A binder for this site on Flavobacterium muramidase faces a mixed chemical problem. The surface combines loops with helices bearing long, charged side chains, and any polar group buried there needs a partner to replace the water it loses.

Target: MKRFKIYFFIVTLLLISNANYATSVIPNNHFYIEQYKILAEKLSKEYKIPACIILGIAIVESASGTSKIARKLNNHFGFVGKNNVSWSRYKQYESIEDSYRDFCKKISQKAFYSKIKDSANYLEWIDKISKTGYSTAPKAWRKKITTTIVKHKLI

Starting nanobody: QGQLVESGGGLVQPGGSLRLSCADAGSFFGLYALGWYRQAPGKERELVARIYSDGETYYADFVKGRFTISRDNAKSTLYLQMNSLKPEDTAMYYCAKERAVGGDLEPDYWGQGTRVTVSA

A model of the two together, with the target as the first chain:
């Protein structure tokens, strides 16, 4: 059972990053970006985190809002926490905007934040964030985020 | 699964060196992030260093370049080279296999620990 749970968790994390993109809803990245770019810009000013970081990570971690945790829990950033469902450990938010704000708040509480805040160097932000626990393979994660930012011209 | 055995601890003088090893008898060593933690008497367990499955590393600020974490996936073994040891490095040192849990790393399995004592 523990061995199966470990395989399922590891495979599910890898499959969530890929398989949720292929399920019942096809992501529309242009629509997602237009819907949330103003929110990301507002929070960027408030938390001194580049908007491209906020939005780029949201796109990847939520499959542009189409993942199950994004649709059912309003969770676009993949944090674990309190919820009212039996099928997930992911935090449930009252709104998608609350998950954006929680991301910025959590990043602002990291030890590296005070030394990097208000920097426009998004590659340094990706490097520091990649080591907080989004993946056991941060090189691949950083590549995924960087590719998303460049492809969609989020700078 | 998660049978981790640390070795290499001992008594050293300030400025000395130790090399800690952590052998994993479990499965899928190469898929985990791996961490060294320490716990001094009366204190909480704290992260010392982490090495990810892709070879990237993280070090706590107090390490200040004195320690080097490495992994050998073929031998399923994690290492910590500890140089320029100080009395405040005195602690039980634990290795851990860690998985990603929604924006954080969570230790799944711990070793039993190896004692490091740094005293004049």
């Amino acid at each position: 059972m523990k061995r199966f749970k470990i395989y399922f968790f590891i495979v599910t994390l890898l499959l969530i990053s890929n398989a949720n993109y292929a399920t019942s809803v096809i992501p529309n990245n242009h629509f997602y970006i237009e819907q949330y770019k103003i929110l990301a810009e507002k929070l960027s000013k408030e938390y001194k985190i580049p908007a491209c970081i906020i939005l780029g990570i949201a796109i990847v971690e939520s499959a542009s809002g189409t993942s199950k945790i994004a649709r059912k829990l309003n969770n676009h950033f993949g944090f674990v926490g309190k919820n009212n469902v039996s099928w997930s450990r992911y935090k449930q938010y009252e709104s998608i905007e609350d998950s954006y704000r929680d991301f910025c708040k959590k990043i602002s509480q990291k030890a590296f934040y005070s030394k990097i805040k208000d920097s426009a160097n998004y590659l340094e932000w990706i490097d520091k964030i990649s080591k907080t626990g989004y993946s056991t393979a941060p090189k691949a994660w950083r590549k995924k985020i960087t590719t998303t930012i460049v492809k969609h011209k989020l700078i | 699964q998660g049978q981790l055995v640390e070795s290499g601890g001992g008594l050293v003088q300030p400025g000395g060196s130790l090399r800690l090893s952590c052998a994993d008898a479990g499965s899928f060593f190469g898929l985990y992030a791996l961490g060294w933690y320490r716990q001094a008497p009366g204190k909480e367990r704290e992260l010392v260093a982490r090495i990810y499955s892709d070879g990237e590393t993280y070090y706590a600020d107090f390490v200040k370049g004195r320690f080097t974490i490495s992994r050998d996936n073929a031998k399923s073994t994690l290492y910590l080279q500890m140089n320029s040891l100080k009395p405040e490095d005195t602690a039980m040192y634990y290795c851990a296999k860690e998985r990603a849990v929604g924006g954080d790393l969570e230790p799944d399995y711990w070793g039993q620990g190896t004692r490091v004592t740094v005293s004049a």

All structures and binding outcomes here come from computation, with nothing measured. Numbering runs sequentially along each chain and follows no antibody scheme.

Initially, the binder's CDR2 loop lies against target K131 and the stretch from T136 to R142, while CDR3 reaches V80, R89, G133 and S135. Each mutant is compared with the parent sequence, the best design so far.

## Mutant 1

Changing S to A at position 53, L to V at 105 and Y to N at 109 is predicted to be damaging. Previously, binder S53 hydrogen-bonds to the target's T136 backbone, L105 rests on target G133, and Y109 has no steady contact. The mutant cannot be placed reliably; losing a hydroxyl or shortening the leucine may contribute.

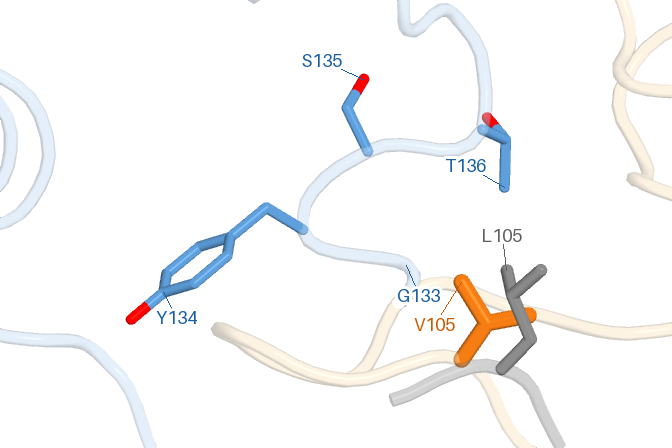
L to V at position 105, with the old side chain gray, the new orange, and target G133 to T136 blue. Throughout, dashed lines are the polar contacts of just the one model drawn; the text goes by what most predictions agree on, which may be fewer bonds.

## Mutant 2

With F to S at position 28, A to G at 100 and G to S at 102, computed binding goes down. No dependable pose emerges. Glycine may weaken the packing of binder A100 on target S135, while serine at 102 may crowd the loop around target V80.

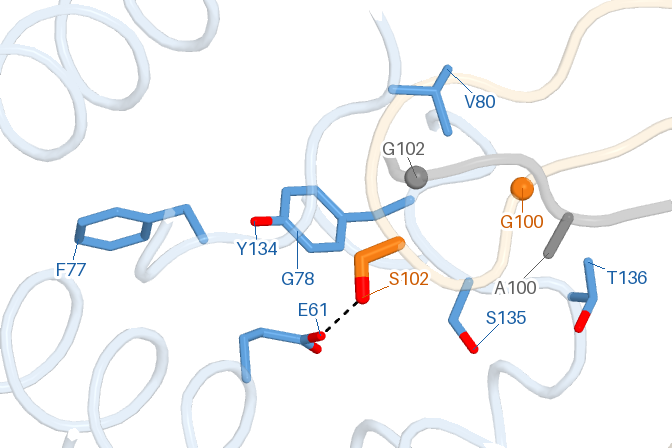
G to S at 102 and A to G at 100, near target G78, V80 and S135.

## Mutant 3

F to T at position 28 and D to S at 104 come out far ahead in the prediction. The contacts do not explain why: binder position 28 still has no steady partner, position 104 keeps its backbone hydrogen bond to target G133, and V101 loses its packing against target V80. Both mutations enter the parent sequence.

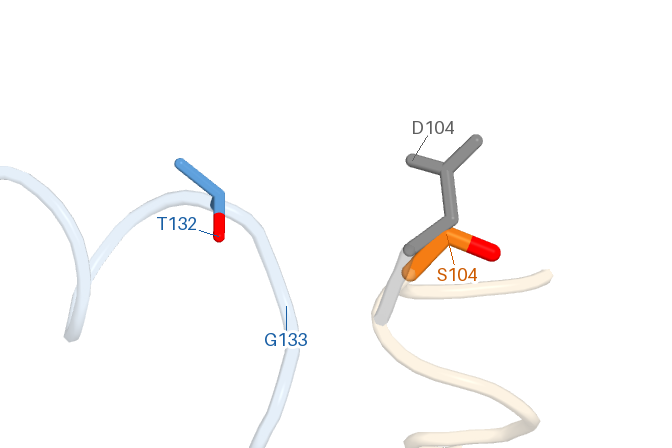
D to S at 104, beside target T132 and G133.

## Mutant 4

Y to F at position 52 and A to R at 100 send computed binding sharply down. The pose is uncertain. Binder Y52 normally hydrogen-bonds to the target's K131 backbone, and phenylalanine lacks its hydroxyl. Arginine may also be too large for alanine's place against target S135.

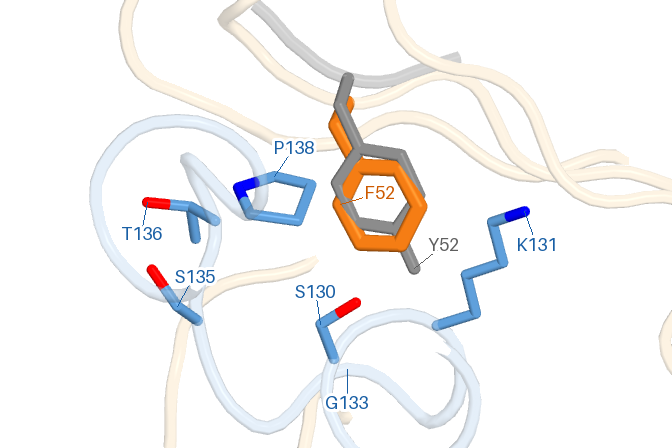
Y to F at 52, among target K131, T136 and P138.

## Mutant 5

D to Q at position 54 with S to N at 104 is predicted to be very damaging. No reliable complex results. Binder D54 had fitted against target A137 to K139, hydrogen-bonding to the K139 backbone. Since position 104 accepts both aspartate and serine, the longer, neutral glutamine is the likelier cause.

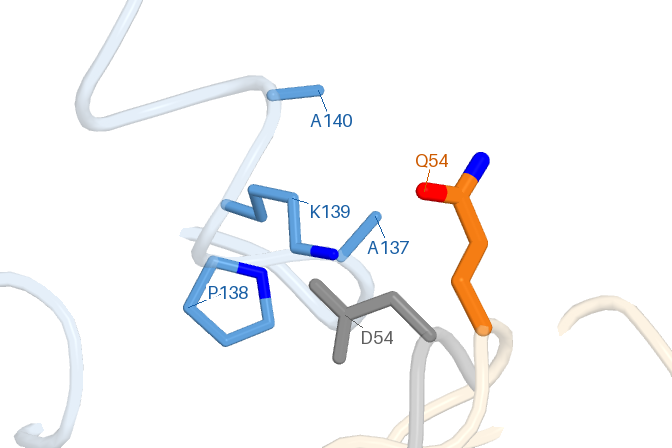
D to Q at 54, beside target A137 to A140.

## Mutant 6

Computed binding goes up with A to I at position 33 and Y to D at 58. In CDR1, isoleucine offers target T136 more nonpolar surface than alanine does. Binder D58 touches target K131, a contact tyrosine lacked, and framework D61 gains a salt bridge to target K115. Packing and charge complementarity may outweigh the loss of some contacts with target P138 and G133. Both mutations are kept.

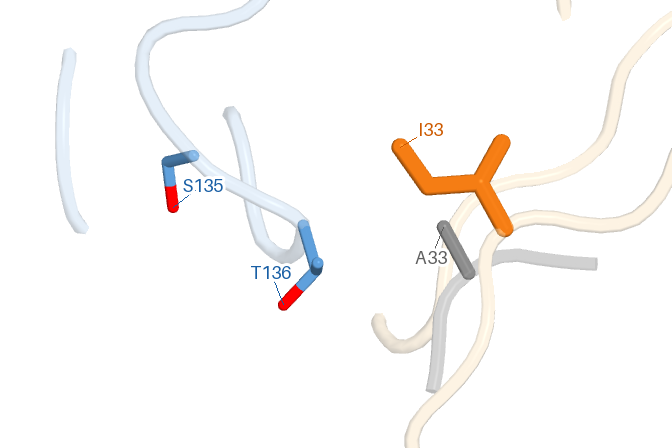
A to I at 33, beside target S135 and T136.

## Mutant 7

The combination of I to N at position 33, D to S at 54 and G to H at 102 comes out far behind in the prediction. Its placement is unresolved. It alters residues that touch target T136, K139 and V80 respectively, so added polarity, lost charge or added bulk could each be responsible.

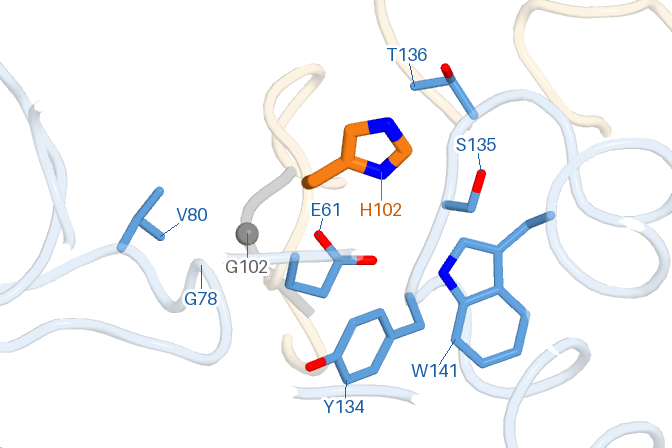
G to H at 102, near target G78, V80 and Y134.

## Mutant 8

S to T at position 53, E to D at 56 and S to Y at 104 are together predicted to be advantageous. Binder T53 preserves the hydrogen bonds to target T136, and D56 the salt bridges to target K131 and R142. Whereas serine at 104 only grazed the target, tyrosine lies against its F79 and V80. This hydrophobic contact plausibly supplies the gain, though it is not tested alone. All three mutations carry forward.

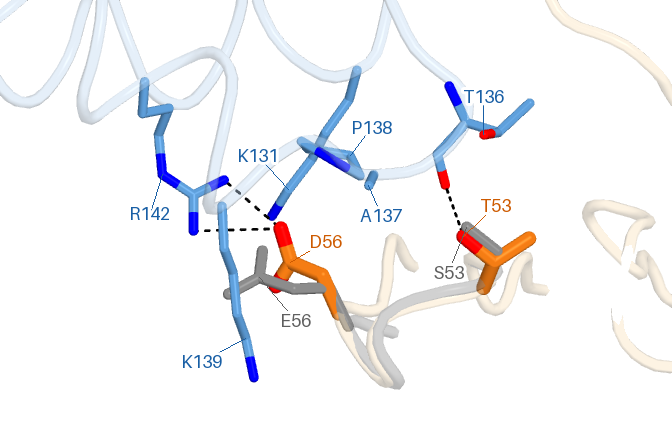
E to D at 56 and S to T at 53, with target K131, T136 and R142.

## Mutant 9

After D to R at position 54 and V to A at 101, computed binding drops steeply. The mutant has no trustworthy pose. Binder V101 had only marginal contact, so suspicion falls on arginine, which replaces a hydrogen-bond acceptor with a positive charge beside target K139.

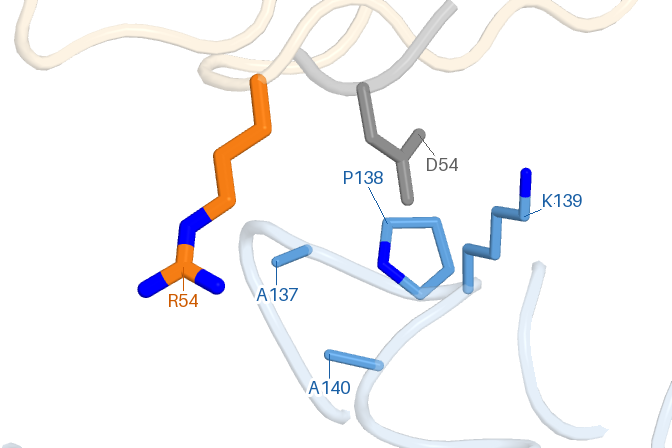
D to R at 54, beside target A137 to A140.

## Mutant 10

D to E at position 56 and V to P at 101 fall far behind in the prediction, leaving the geometry uncertain. Glutamate at 56 made the same salt bridges in an earlier parent sequence, so proline more probably does the harm, perhaps by constraining the CDR3 backbone.

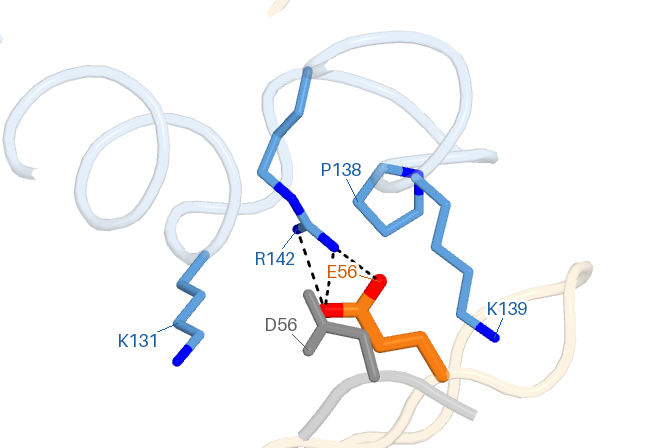
D to E at 56, near target K131, K139 and R142.

## Mutant 11

Y to K at position 52 with D to A at 58 is predicted to be severely damaging. Both original residues touch target K131. Although the new contacts are unknown, removing a ring and an acid while adding positive charge probably suits that lysine poorly.

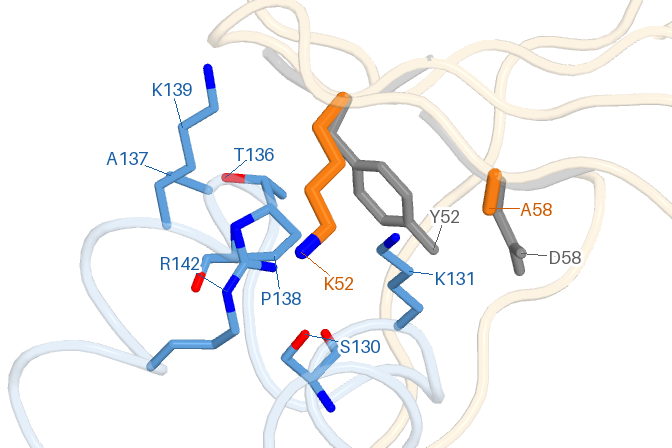
Y to K at 52 and D to A at 58, laid onto the parent sequence's pose near target K131 and P138.

## Mutant 12

Computed binding goes far down with V to W at position 101, G to F at 102 and E to Q at 106. The rings do find partners: W101 meets target V80 and R89, and F102 meets target G78 and Y90. However, the backbone hydrogen bond to V80, the salt bridge to R89 and binder A100's packing on target S135 disappear. The added bulk apparently fails to compensate.

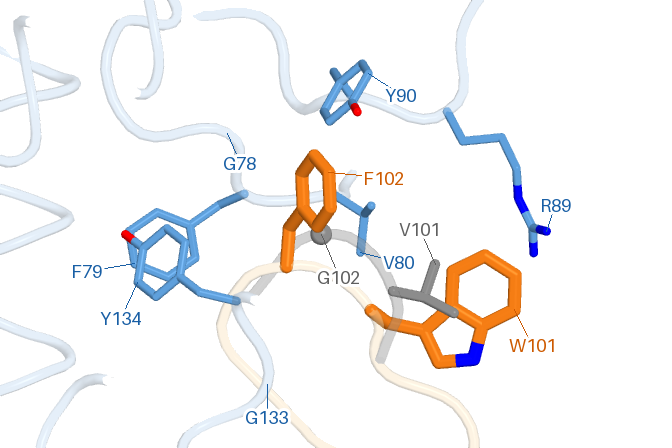
G to F at 102 and V to W at 101, among target G78, V80, R89 and Y90.

## Mutant 13

Y to R at position 52 and D to A at 54 leave the mutant far behind in the prediction. The nanobody adopts a different pose, with R52 against target F31 and E34, and A54 without a steady partner. This suggests that the original pair helps hold CDR2 at its site.

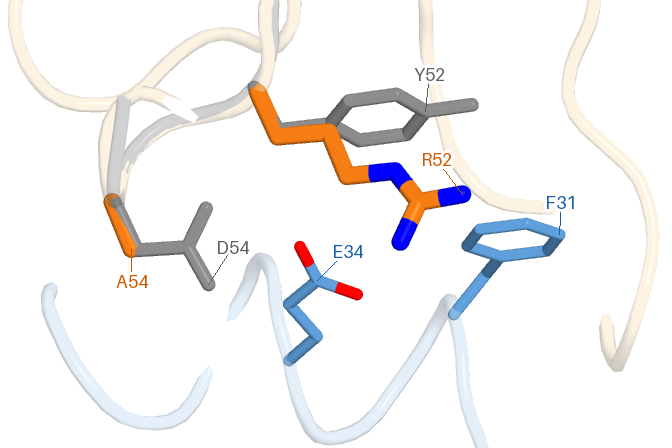
Y to R at 52 and D to A at 54, with the old binder laid onto the new pose by target F31 and E34.

## Mutant 14

Y to L at position 52, G to D at 102 and L to H at 105 are predicted to be highly damaging. No convincing arrangement appears. Leucine cannot reproduce tyrosine's side-chain hydrogen bond, and the polar replacements may disturb CDR3 against target V80, T132 and G133.

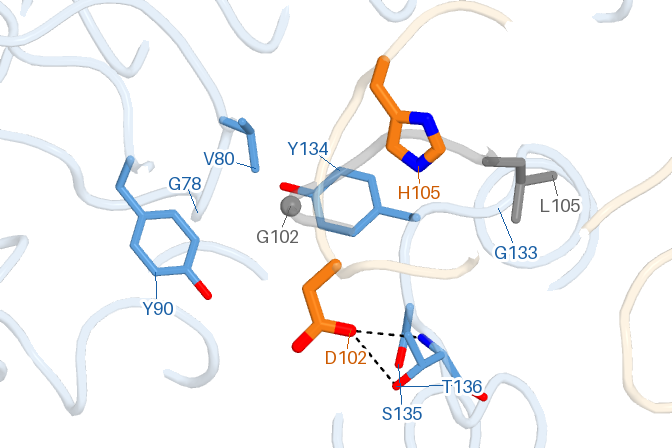
G to D at 102 and L to H at 105, near target V80, Y90 and G133.

## Mutant 15

With V to T at position 101 and E to P at 106, computed binding falls heavily. The pose is unsettled, but proline cannot keep glutamate's salt bridge to target R89 and may also distort the loop.

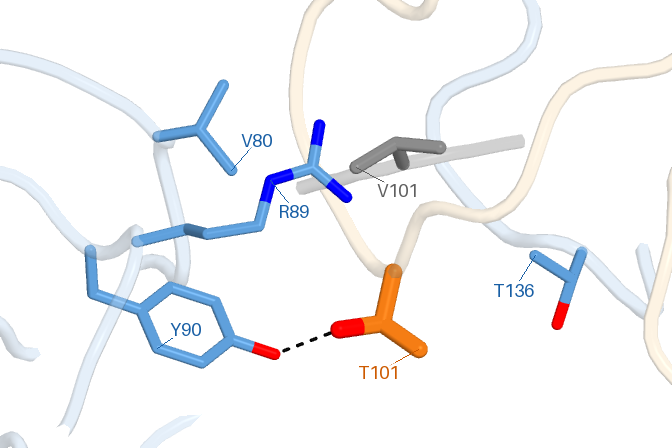
V to T at 101, near target V80 and R89.

## What the predictions favor

Mutant 8 is the best design, far ahead of the start in the prediction, with an interface modelled at moderate confidence.

Final sequence: QGQLVESGGGLVQPGGSLRLSCADAGSTFGLYILGWYRQAPGKERELVARIYTDGDTDYADFVKGRFTISRDNAKSTLYLQMNSLKPEDTAMYYCAKERAVGGYLEPDYWGQGTRVTVSA

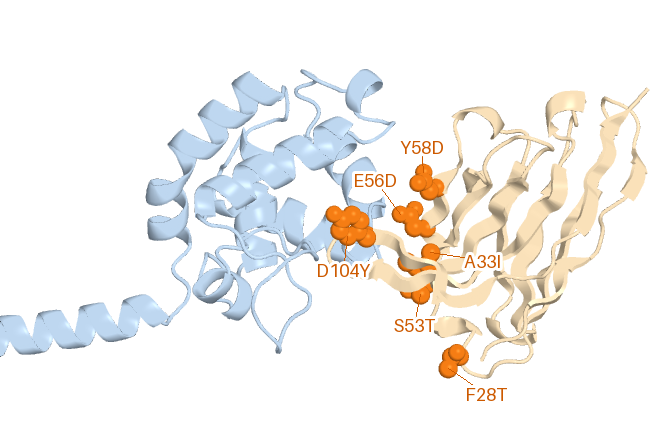
The final complex, with the target pale blue, the binder pale orange and side chains that differ from the start as orange spheres.

In the binder's CDR2, the predictions favor a hydrogen-bonding aromatic at 52, a small hydroxyl residue at 53 and a short acid at 54, all engaging target backbone. Acids at 56, 58, 61 and 106 complement target K131, R142, K115 and R89. Packing comes from binder I33, Y104 and L105, with small residues at 100 and 102 lying close to the target's loops.

The predictions disfavor positive charge at 52 or 54, larger side chains at 100 or 102, and proline at 101 or 106. Because every mutant combines mutations, each single-position preference remains an inference.